Researcher: Which surface of the target does the binder cover? The target is an RNA polymerase sigma-70 region 4 domain-containing protein from a Nitrospirota bacterium, and the sequence shown may be only one domain of it. The binder is an antibody Fv, with a heavy-chain and a light-chain variable domain. Residues are numbered straight along each chain, not by an antibody scheme.

Target sequence: MEEYKVFSEEEEEIYDREIYILMGKIKDGMHIDEACREISTDDPEMKQIIEDDILKIIIANLHYQQGMSLEDVAKELDIELQRVKETQKIMLEDVMHTLNEEGINGSSSGMTH

Starting design, heavy-chain then light-chain: VH: QVQLVQSGAEVKKPGASVKVSCKASGYIFTFSSLHWVRQAPGQGLEWIGKIILLFNRTHFNQKFEDRATLTVDRSTSTVYMELSSLRSEDTAVYYCAKQFFDGLDYWGQGTTVTVSS VL: DIQMTQSPSSLSASVGDRVTITCRTSGNIDGWLAWYQQKPGKAPKLLIYNANTLEDAVPSRFSGSGSGTDYTLTISSLQPEDFATYYCQHGSYRSWTFGGGTKVEIK

Computed backbone of the complex, before any changes:
Amino acid sequence: MEEYKVFSEEEEEIYDREIYILMGKIKDGMHIDEACREISTDDPEMKQIIEDDILKIIIANLHYQQGMSLEDVAKELDIELQRVKETQKIMLEDVMHTLNEEGINGSSSGMTH
Amino acid sequence: QVQLVQSGAEVKKPGASVKVSCKASGYIFTFSSLHWVRQAPGQGLEWIGKIILLFNRTHFNQKFEDRATLTVDRSTSTVYMELSSLRSEDTAVYYCAKQFFDGLDYWGQGTTVTVSS
Amino acid sequence: DIQMTQSPSSLSASVGDRVTITCRTSGNIDGWLAWYQQKPGKAPKLLIYNANTLEDAVPSRFSGSGSGTDYTLTISSLQPEDFATYYCQHGSYRSWTFGGGTKVEIK
Repeated sequence: MEEYKVFSEEEEEIYDREIYILMGKIKDGMHIDEACREISTDDPEMKQIIEDDILKIIIANLHYQQGMSLEDVAKELDIELQRVKETQKIMLEDVMHTLNEEGINGSSSGMTH
Repeated sequence: QVQLVQSGAEVKKPGASVKVSCKASGYIFTFSSLHWVRQAPGQGLEWIGKIILLFNRTHFNQKFEDRATLTVDRSTSTVYMELSSLRSEDTAVYYCAKQFFDGLDYWGQGTTVTVSS
Repeated sequence: DIQMTQSPSSLSASVGDRVTITCRTSGNIDGWLAWYQQKPGKAPKLLIYNANTLEDAVPSRFSGSGSGTDYTLTISSLQPEDFATYYCQHGSYRSWTFGGGTKVEIK
């Protein structure tokens, strides 16, 4: 069963604010796990969603936009490579799932390196 | 190379709607956000909204929330911006632009929308 | 939402001049600020992101600085191709805003 939480408008504002703050802390050199421990919501489901999403954003920016290897992403964040690889797999599966729901096999004409 | 190619110029009457397309290529479409920005003649840049393709979420400038819609065709890497209930002050060049960190690193060529009675 | 106040709205300068454009925000934006150059009839061009990081192929005479609520774009020695309108911009996850622009004209 898909565990998708529908956020209220207030919850979306908290999510958006926390992602912004997390990106700033990580940009300034804080370890991603330390930054995530400072997330200011007591809702453990929201906290987990934010924590999962921040790594996806980082992979999108560093690996896919800048061409950094996944190994170097893991080194930059000081986390296990397997964790980065598992997150990448989820990102790619989510892309394929969305395209299949639209009745079209996944395709992208825009890969750049 | 990254390219954003927009649909052609539109002339509309007040009260109509316009739908502008933006076809992306040269990068992985899903992993970047796409923004819409407009510029009225002789005026500055005005942010309309964005689609966060990674998470399938949209956000709009509050000014446009009730009139603007973003849709996407992932199979063609194309985003559509629709603006309804057009007024003469909606006459502008409409740009799509690709996000890179906290900025917009690639821009479409612009689509002129003219709203006249 | 963050309000962006860009000053001056226009200025006149000569080739070789040092030009300074400021952008003030209504709240702390922690350096999440970009600068753009726009020439007539063209789309804007990203110059600087993250307050002080030059985009690829942008000449080193451009620099960005600032923190908190006060940010500056500096052109150390103005060149003929630098006469344009400049915009600052801030964006959060939810909302993006441009400054009003600064038109740099030849004296």

Modeller: It covers a mostly helical surface with two characters. Target Tyr64, Met91, Leu92 and Val95 form a largely nonpolar patch facing the heavy chain, with target Asn61, Leu62, Gln65 and Gln66 alongside. The light chain faces target Tyr15, Asp16, Tyr20 and Lys27, in a region that also holds acidic Glu9, Glu12 and Glu13. The structures and the effects described here are all computed; no experiment has checked them. The starting design is the first reference.

Researcher: Take a mutant with three changes: heavy-chain Phe55 to Asp in CDR-H2, heavy-chain Lys98 to Thr in CDR-H3, and light-chain Arg94 to Tyr in CDR-L3. How does it fare?

Modeller: Predicted binding is greatly reduced, so the reference stays. In the reference, Phe55 rests on target Asp53, Lys56 and Ile57, Lys98 hydrogen-bonds to target Gln65, and Arg94 forms a salt bridge with target Asp16. The model offers no dependable placement for the replacements. Losing a positive charge beside Asp16 and placing a negative one near Asp53 both look unfavorable, but the three changes can't be separated.

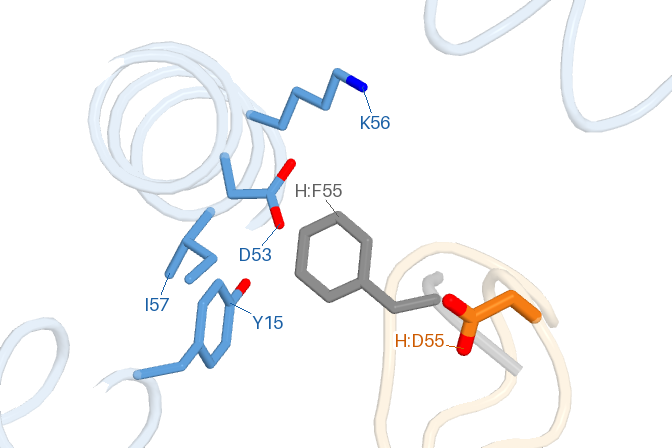
Heavy-chain Phe55 to Asp, laid onto the earlier pose, with the old side chain gray, the new one orange, and target Tyr15, Asp53, Lys56 and Ile57 blue. The close-ups each come from a single predicted structure, whose polar contacts are dashed; the text follows the consensus of the predictions, so the two can differ.

Researcher: What about heavy-chain Phe31 to Ser in CDR-H1, light-chain Trp32 to Gln in CDR-L1, and light-chain Arg94 to Ala, all in one mutant?

Modeller: Computed binding goes down sharply, and none of the three is kept. Phe31 lies against target Tyr64, Met91, Leu92 and Val95, and its backbone hydrogen-bonds to target Gln65. Trp32 covers target Tyr20, Met23, Gly24 and Lys27, while Arg94 pairs with Asp16. The mutant's own contacts can't be read reliably. It gives up two aromatic side chains and a charge, which probably costs nonpolar contact, though no single change can be blamed.

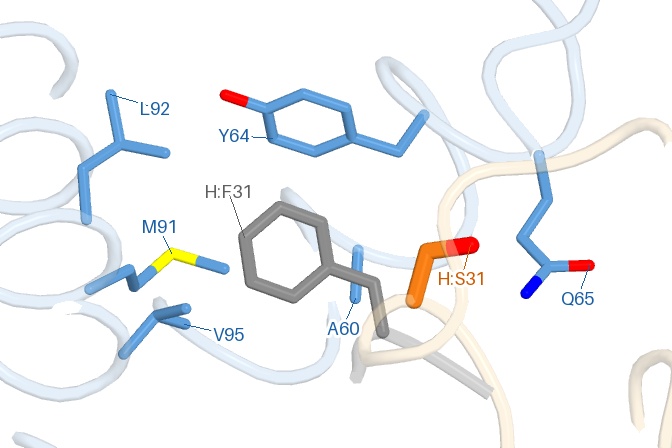
Heavy-chain Phe31 to Ser, laid onto the earlier pose, near target Ala60, Tyr64, Gln65, Met91, Leu92 and Val95.

Researcher: Now a single change in CDR-H3: heavy-chain Phe101 to Tyr. It adds only a hydroxyl.

Modeller: Predicted binding is much weaker, and Phe101 remains. That ring sits against target Asn61, Leu62 and Gln66. No trustworthy contacts are available for Tyr101. The extra hydroxyl may be hard to accommodate in a site that already fits Phe, but the prediction doesn't show how.

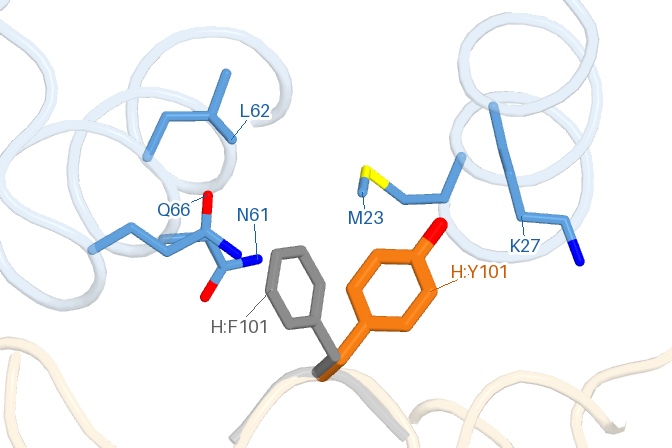
Heavy-chain Phe101 to Tyr, laid onto the earlier pose, near target Met23, Lys27, Asn61, Leu62 and Gln66.

Researcher: And heavy-chain Phe101 to Leu, which stays nonpolar but drops the ring?

Modeller: This mutant also has greatly reduced predicted binding, so the reference is unchanged. The same three neighbors, target Asn61, Leu62 and Gln66, are at stake, and the model can't settle where Leu101 goes. Leu is smaller and lacks the flat aromatic face, so it likely covers less of this surface.

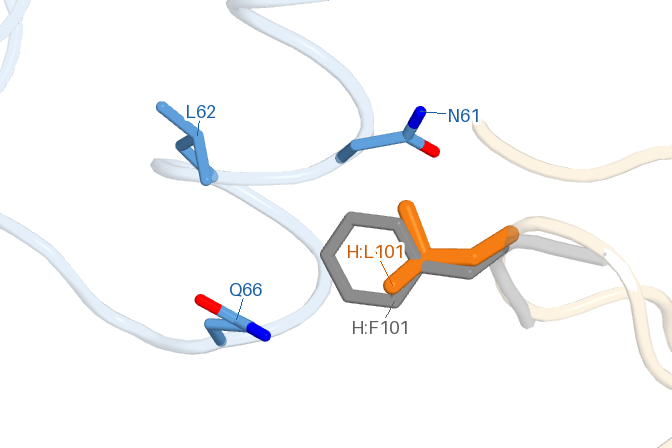
Heavy-chain Phe101 to Leu, laid onto the earlier pose, near target Asn61, Leu62 and Gln66.

Researcher: Heavy-chain Ser32 to Arg, in CDR-H1, swaps a small side chain for a long, charged one. What happens?

Modeller: Computed binding falls by a large margin, and Ser32 stays. Ser32 makes only slight contact with target Gln65, so little is lost by removing it. The trouble more likely comes from what is added: a bulky, charged side chain where a small one fits. Arg32's own contacts are not resolved with any assurance.

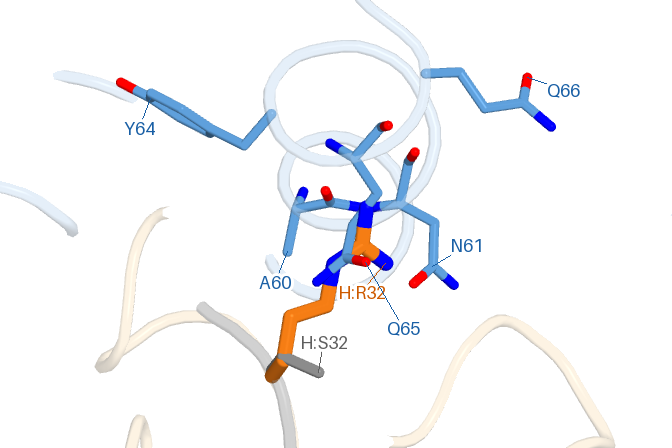
Heavy-chain Ser32 to Arg, laid onto the earlier pose, near target Ala60, Asn61, Tyr64, Gln65 and Gln66.

Researcher: In CDR-H2, heavy-chain Leu54 to Phe enlarges a nonpolar side chain. Does that help?

Modeller: No, predicted binding is far weaker, and the change is dropped. Leu54 lies on target Lys56. With Phe54 the model gives no reliable arrangement to compare. The larger, rigid ring may simply not fit where Leu does.

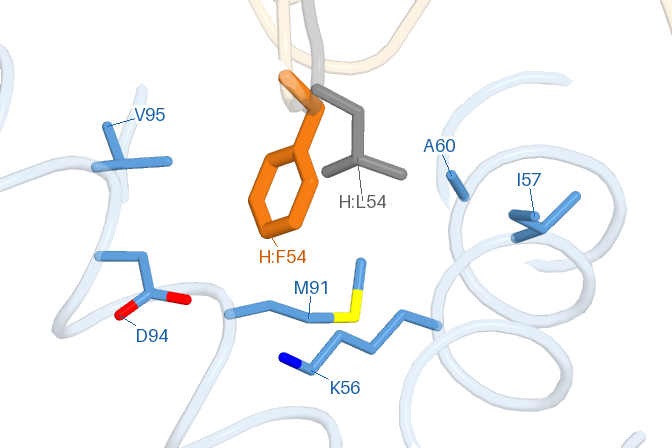
Heavy-chain Leu54 to Phe, near target Lys56, Ile57, Ala60, Met91, Asp94 and Val95.

Researcher: Heavy-chain Phe100 to Leu goes the other way, shrinking a nonpolar residue in CDR-H3, next door to Phe101.

Modeller: Predicted binding is improved, and this mutant becomes the reference. Phe100 touches target Gln65 and Gln66; Leu100 keeps only Gln66. Since contact is lost rather than gained, the contact list doesn't explain the gain. A smaller side chain may suit these polar neighbors better than a large ring.

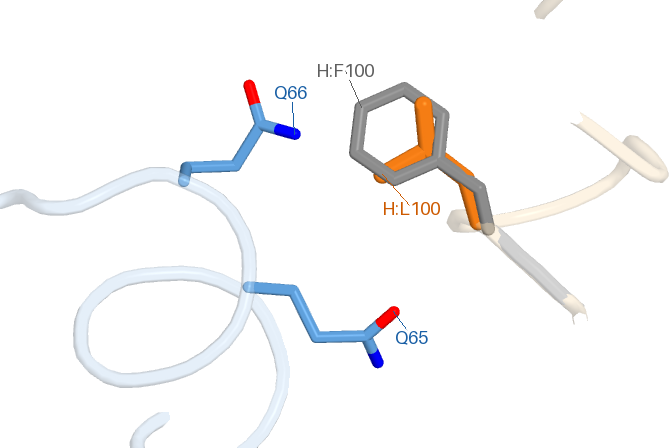
Heavy-chain Phe100 to Leu, near target Gln65 and Gln66.

Researcher: With Leu100 in place, consider heavy-chain Phe31 to Leu, heavy-chain Phe55 to Tyr and light-chain Asn50 to Asp in CDR-L2, together.

Modeller: Predicted binding is greatly reduced, and the reference keeps all three original residues. Phe31 now reaches target Ala60 as well as Tyr64, Met91, Leu92 and Val95. Phe55 covers target Asp53, Lys56, Ile57 and His113, and Asn50 hydrogen-bonds to target Lys27. None of the new side chains is placed dependably. Less aromatic surface at position 31 is one plausible cost. Asp50 would bring a negative charge near Lys27, which sounds favorable, so charge alone doesn't predict the result.

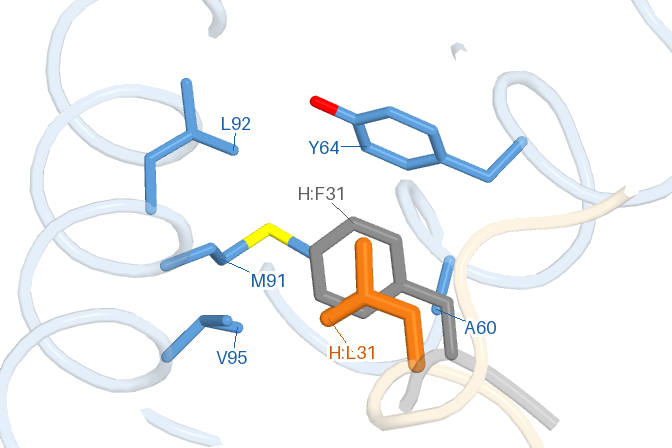
Heavy-chain Phe31 to Leu, near target Ala60, Tyr64, Met91, Leu92 and Val95.

Researcher: Heavy-chain Ile28 to Asp puts a charge at a nonpolar position in CDR-H1. What is the effect?

Modeller: Computed binding goes up by a large step, and Asp28 joins Leu100 in the reference. Ile28 rests on target Tyr64. Asp28 keeps that contact, and its backbone gains a hydrogen bond to target Gln65, while Leu100 loses its contact with Gln66. A polar side chain may suit this spot better than a greasy one, but these modest contact differences don't account for so large an effect.

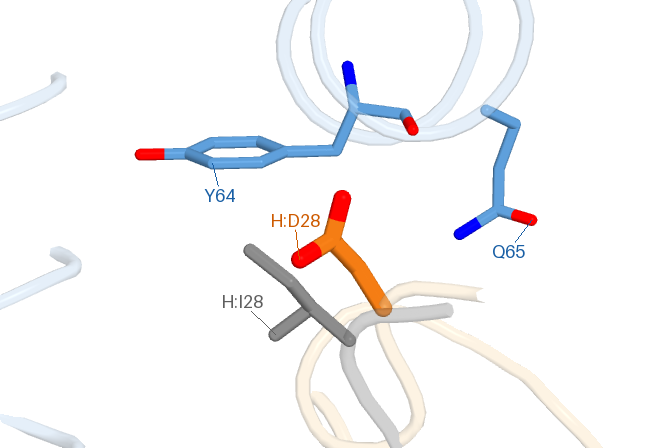
Heavy-chain Ile28 to Asp, near target Tyr64 and Gln65.

Researcher: Does Asp work one position earlier too, as heavy-chain Tyr27 to Asp?

Modeller: Predicted binding is far weaker there, and Tyr27 stays. Tyr27 only grazes target Gln65, so direct contact explains little. Asp27 has no dependable placement. Swapping a large aromatic residue for a small charged one may disturb the loop itself, and that is only an inference.

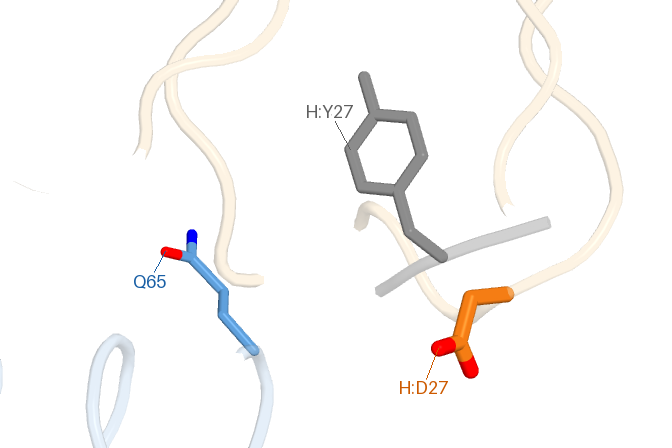
Heavy-chain Tyr27 to Asp, near target Gln65.

Researcher: Back to CDR-H3, with heavy-chain Phe101 to Trp, a larger aromatic.

Modeller: Predicted binding is essentially unchanged, so the reference keeps Phe101. Phe101 touches target Asn61, Leu62 and Gln66. Trp101 holds Asn61 and Leu62, adds target Met23, and hydrogen-bonds to Gln66, with a backbone hydrogen bond to Asn61. The whole pose shifts, however: heavy-chain Arg57 leaves target Tyr15 and Asp16 for Phe7, while heavy-chain Asn56 meets target Tyr4 and Leu100 regains Gln66. The gains and losses may roughly cancel.

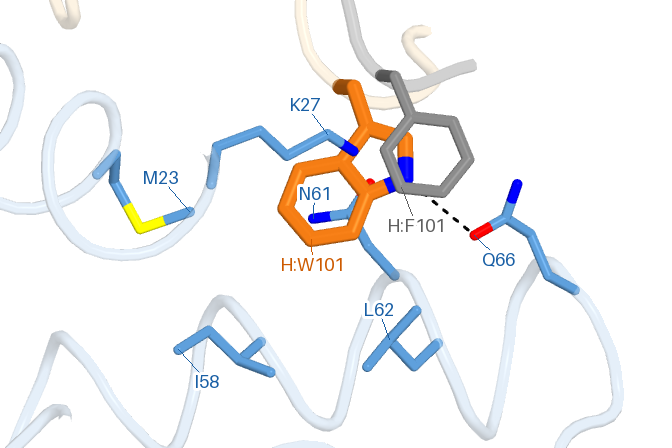
Heavy-chain Phe101 to Trp, near target Met23, Lys27, Ile58, Asn61, Leu62 and Gln66.

Researcher: Next, heavy-chain Asp28 to Met, light-chain Ile29 to Phe and light-chain Gly31 to Asp, the last two in CDR-L1.

Modeller: Computed binding drops heavily, and the reference keeps Asp28, Ile29 and Gly31. Met28 still touches target Tyr64 but loses the backbone hydrogen bond to Gln65. Both light-chain sites make only light contact, with target Tyr20 and Lys27, before and after. Elsewhere, heavy-chain Arg74 loses target Glu102 and Leu100 gains Gln66. A nonpolar residue at heavy-chain 28 again looks less suitable than Asp, though the light-chain changes could share the blame.

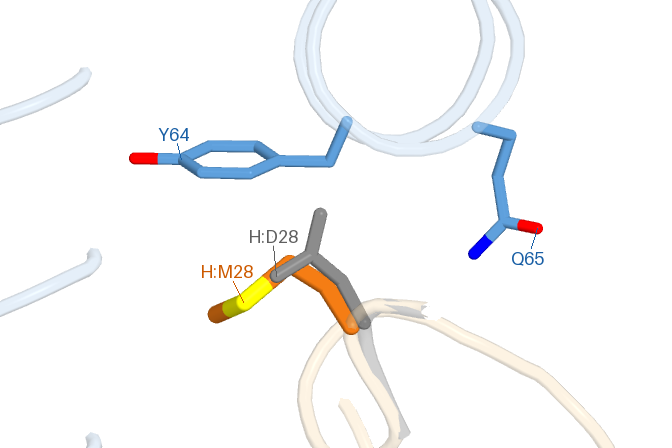
Heavy-chain Asp28 to Met, near target Tyr64 and Gln65.

Researcher: Heavy-chain Thr30 to His, also in CDR-H1: is there any effect?

Modeller: Predicted binding stays about the same, and Thr30 remains for now. Both residues lie on target Val95, which may be why the swap is tolerated. Around them, Asp28 loses its backbone hydrogen bond to Gln65, and Arg57 trades Tyr15 and Asp16 for Phe7. Leu100 touches Gln66 again, and the backbone of Phe101 hydrogen-bonds to Asn61. So the bond at Asp28 can disappear without a predicted penalty overall.

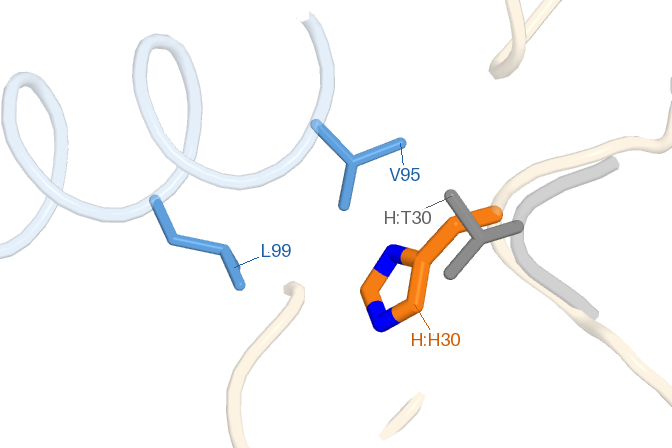
Heavy-chain Thr30 to His, near target Val95 and Leu99.

Researcher: Now heavy-chain Phe31 to Leu, heavy-chain Leu100 to Ala and light-chain Gly91 to Leu in CDR-L3.

Modeller: Predicted binding is much weaker, and nothing is carried forward. Phe31 spans target Ala60, Tyr64, Met91, Leu92 and Val95, while Leu100 and Gly91 only brush target Gln66 and Tyr20. The mutant's contacts remain unresolved. Shrinking Phe31 probably uncovers nonpolar surface, but bulk added at position 91 or lost at 100 could matter as well.

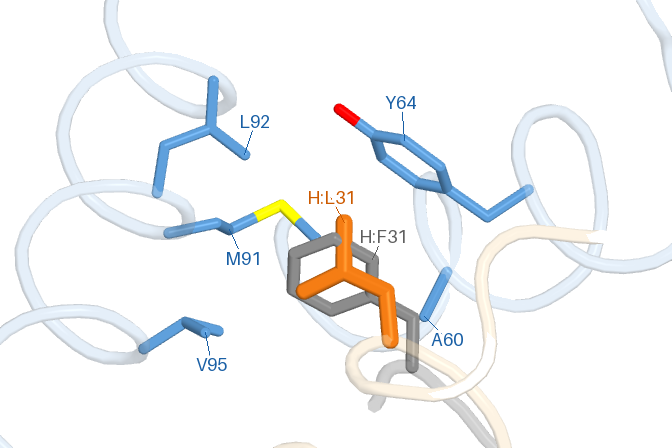
Heavy-chain Phe31 to Leu, near target Ala60, Tyr64, Met91, Leu92 and Val95.

Researcher: What if heavy-chain Thr30 to His and heavy-chain Phe101 to Trp are combined with light-chain Asp30 to Asn in CDR-L1?

Modeller: Predicted binding is improved, and all three changes enter the reference. His30 stays on target Val95. Trp101 contacts Met23, Asn61 and Leu62, with hydrogen bonds to Gln66 and, through its backbone, to Asn61. Light-chain Asn30 keeps the backbone hydrogen bond to target Lys27 but no longer sets a negative charge near target Asp28. Arg57 now pairs with target Asp53 instead of Asp16. Relief of that like-charge repulsion may help. The two heavy-chain changes are each neutral alone, but Asn30 isn't isolated, so the combination could matter.

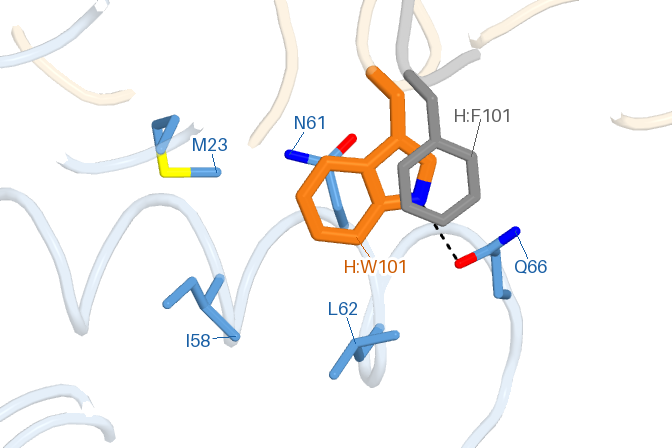
Heavy-chain Phe101 to Trp in the combined mutant, near target Met23, Ile58, Asn61, Leu62 and Gln66.

Researcher: Heavy-chain His59 to Leu, in CDR-H2, makes an edge residue greasier. Does it matter?

Modeller: Hardly; predicted binding is about unchanged, and His59 stays. His59 and Leu59 both touch target Glu12 only lightly, so the position probably has little influence. Nearby, Leu54 moves from target Ile57 to Met91, Arg57 regains Tyr15, and Trp101 reaches Ile58, while light-chain Arg94 loses its salt bridge with Asp16.

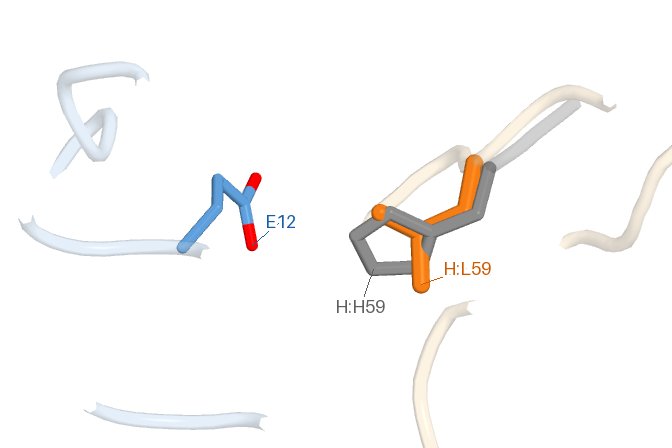
Heavy-chain His59 to Leu, near target Glu12.

Researcher: And heavy-chain His59 to Val, smaller still?

Modeller: Computed binding again holds level, and the reference keeps His59. Val59 has no steady contact with the target, so losing the faint touch on Glu12 seems to cost little. Light-chain Tyr93 picks up Glu12 with a hydrogen bond. Leu54 again swaps Ile57 for Met91, and the Arg94 to Asp16 salt bridge is again lost.

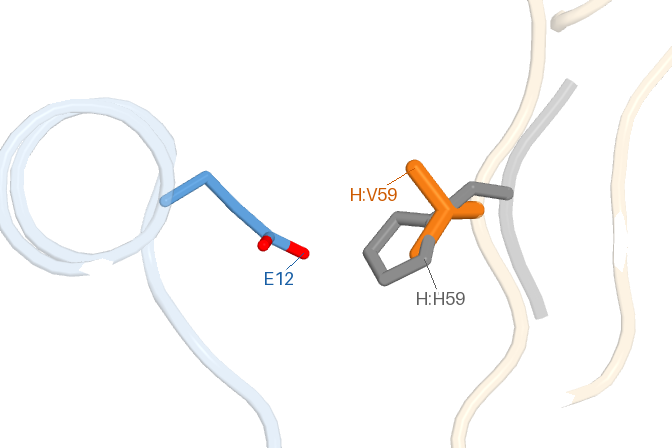
Heavy-chain His59 to Val, near target Glu12.

Researcher: Which design is the overall best, then, and what does it hold?

Modeller: It is the reference with five changes from the start: heavy-chain Ile28 to Asp, Thr30 to His, Phe100 to Leu and Phe101 to Trp, plus light-chain Asp30 to Asn. Its predicted binding is far stronger than the starting design's.

Final design, heavy-chain then light-chain: VH: QVQLVQSGAEVKKPGASVKVSCKASGYDFHFSSLHWVRQAPGQGLEWIGKIILLFNRTHFNQKFEDRATLTVDRSTSTVYMELSSLRSEDTAVYYCAKQLWDGLDYWGQGTTVTVSS VL: DIQMTQSPSSLSASVGDRVTITCRTSGNINGWLAWYQQKPGKAPKLLIYNANTLEDAVPSRFSGSGSGTDYTLTISSLQPEDFATYYCQHGSYRSWTFGGGTKVEIK

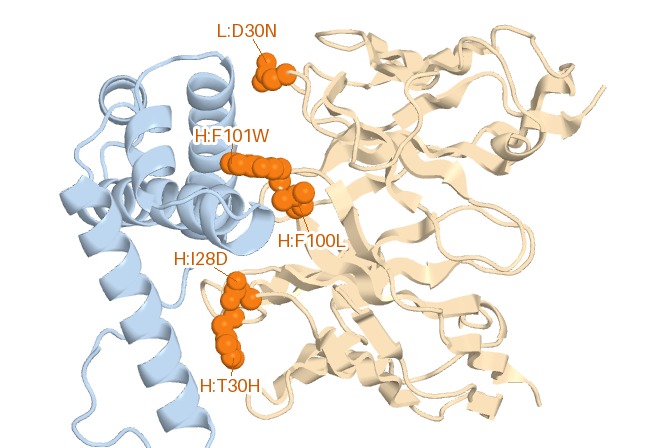
The whole final complex, with the target pale blue, the binder pale orange, and the side chains that differ from the start shown as orange spheres.

Researcher: What does this target want from a binder?

Modeller: The predictions favor a large aromatic residue at heavy-chain 101, against target Asn61 and Leu62. Phe and Trp score alike there when swapped singly, while Tyr and Leu fare badly, so neither ring nor size alone is the rule. At heavy-chain 100, Leu is favored over Phe. At heavy-chain 28, Asp is strongly favored over Ile, and the Met result agrees, with the doubt that it came in a group.

Heavy-chain Phe31 covers the nonpolar patch of Tyr64, Met91, Leu92 and Val95. Keeping it is sensible, though Ser and Leu were tried there only alongside other changes. The predictions also favor keeping Tyr27, a small Ser32 and Leu54 rather than Phe. Heavy-chain 30 accepts Thr or His, and heavy-chain 59 accepts His, Leu or Val, so neither looks decisive.

On the light chain, Trp32 covers Tyr20 and Lys27, and a neutral Asn30 avoids a negative charge near target Asp28. Arg94 suits the acidic group of Glu9, Glu13 and Asp16, although its bridge to Asp16 can vanish without a predicted loss. These light-chain lessons are tentative, because no change there was tested alone. What to avoid, on these predictions, is extra bulk at heavy-chain 32 or 54, a smaller residue at 101, and negative charge placed beside the target's own acids.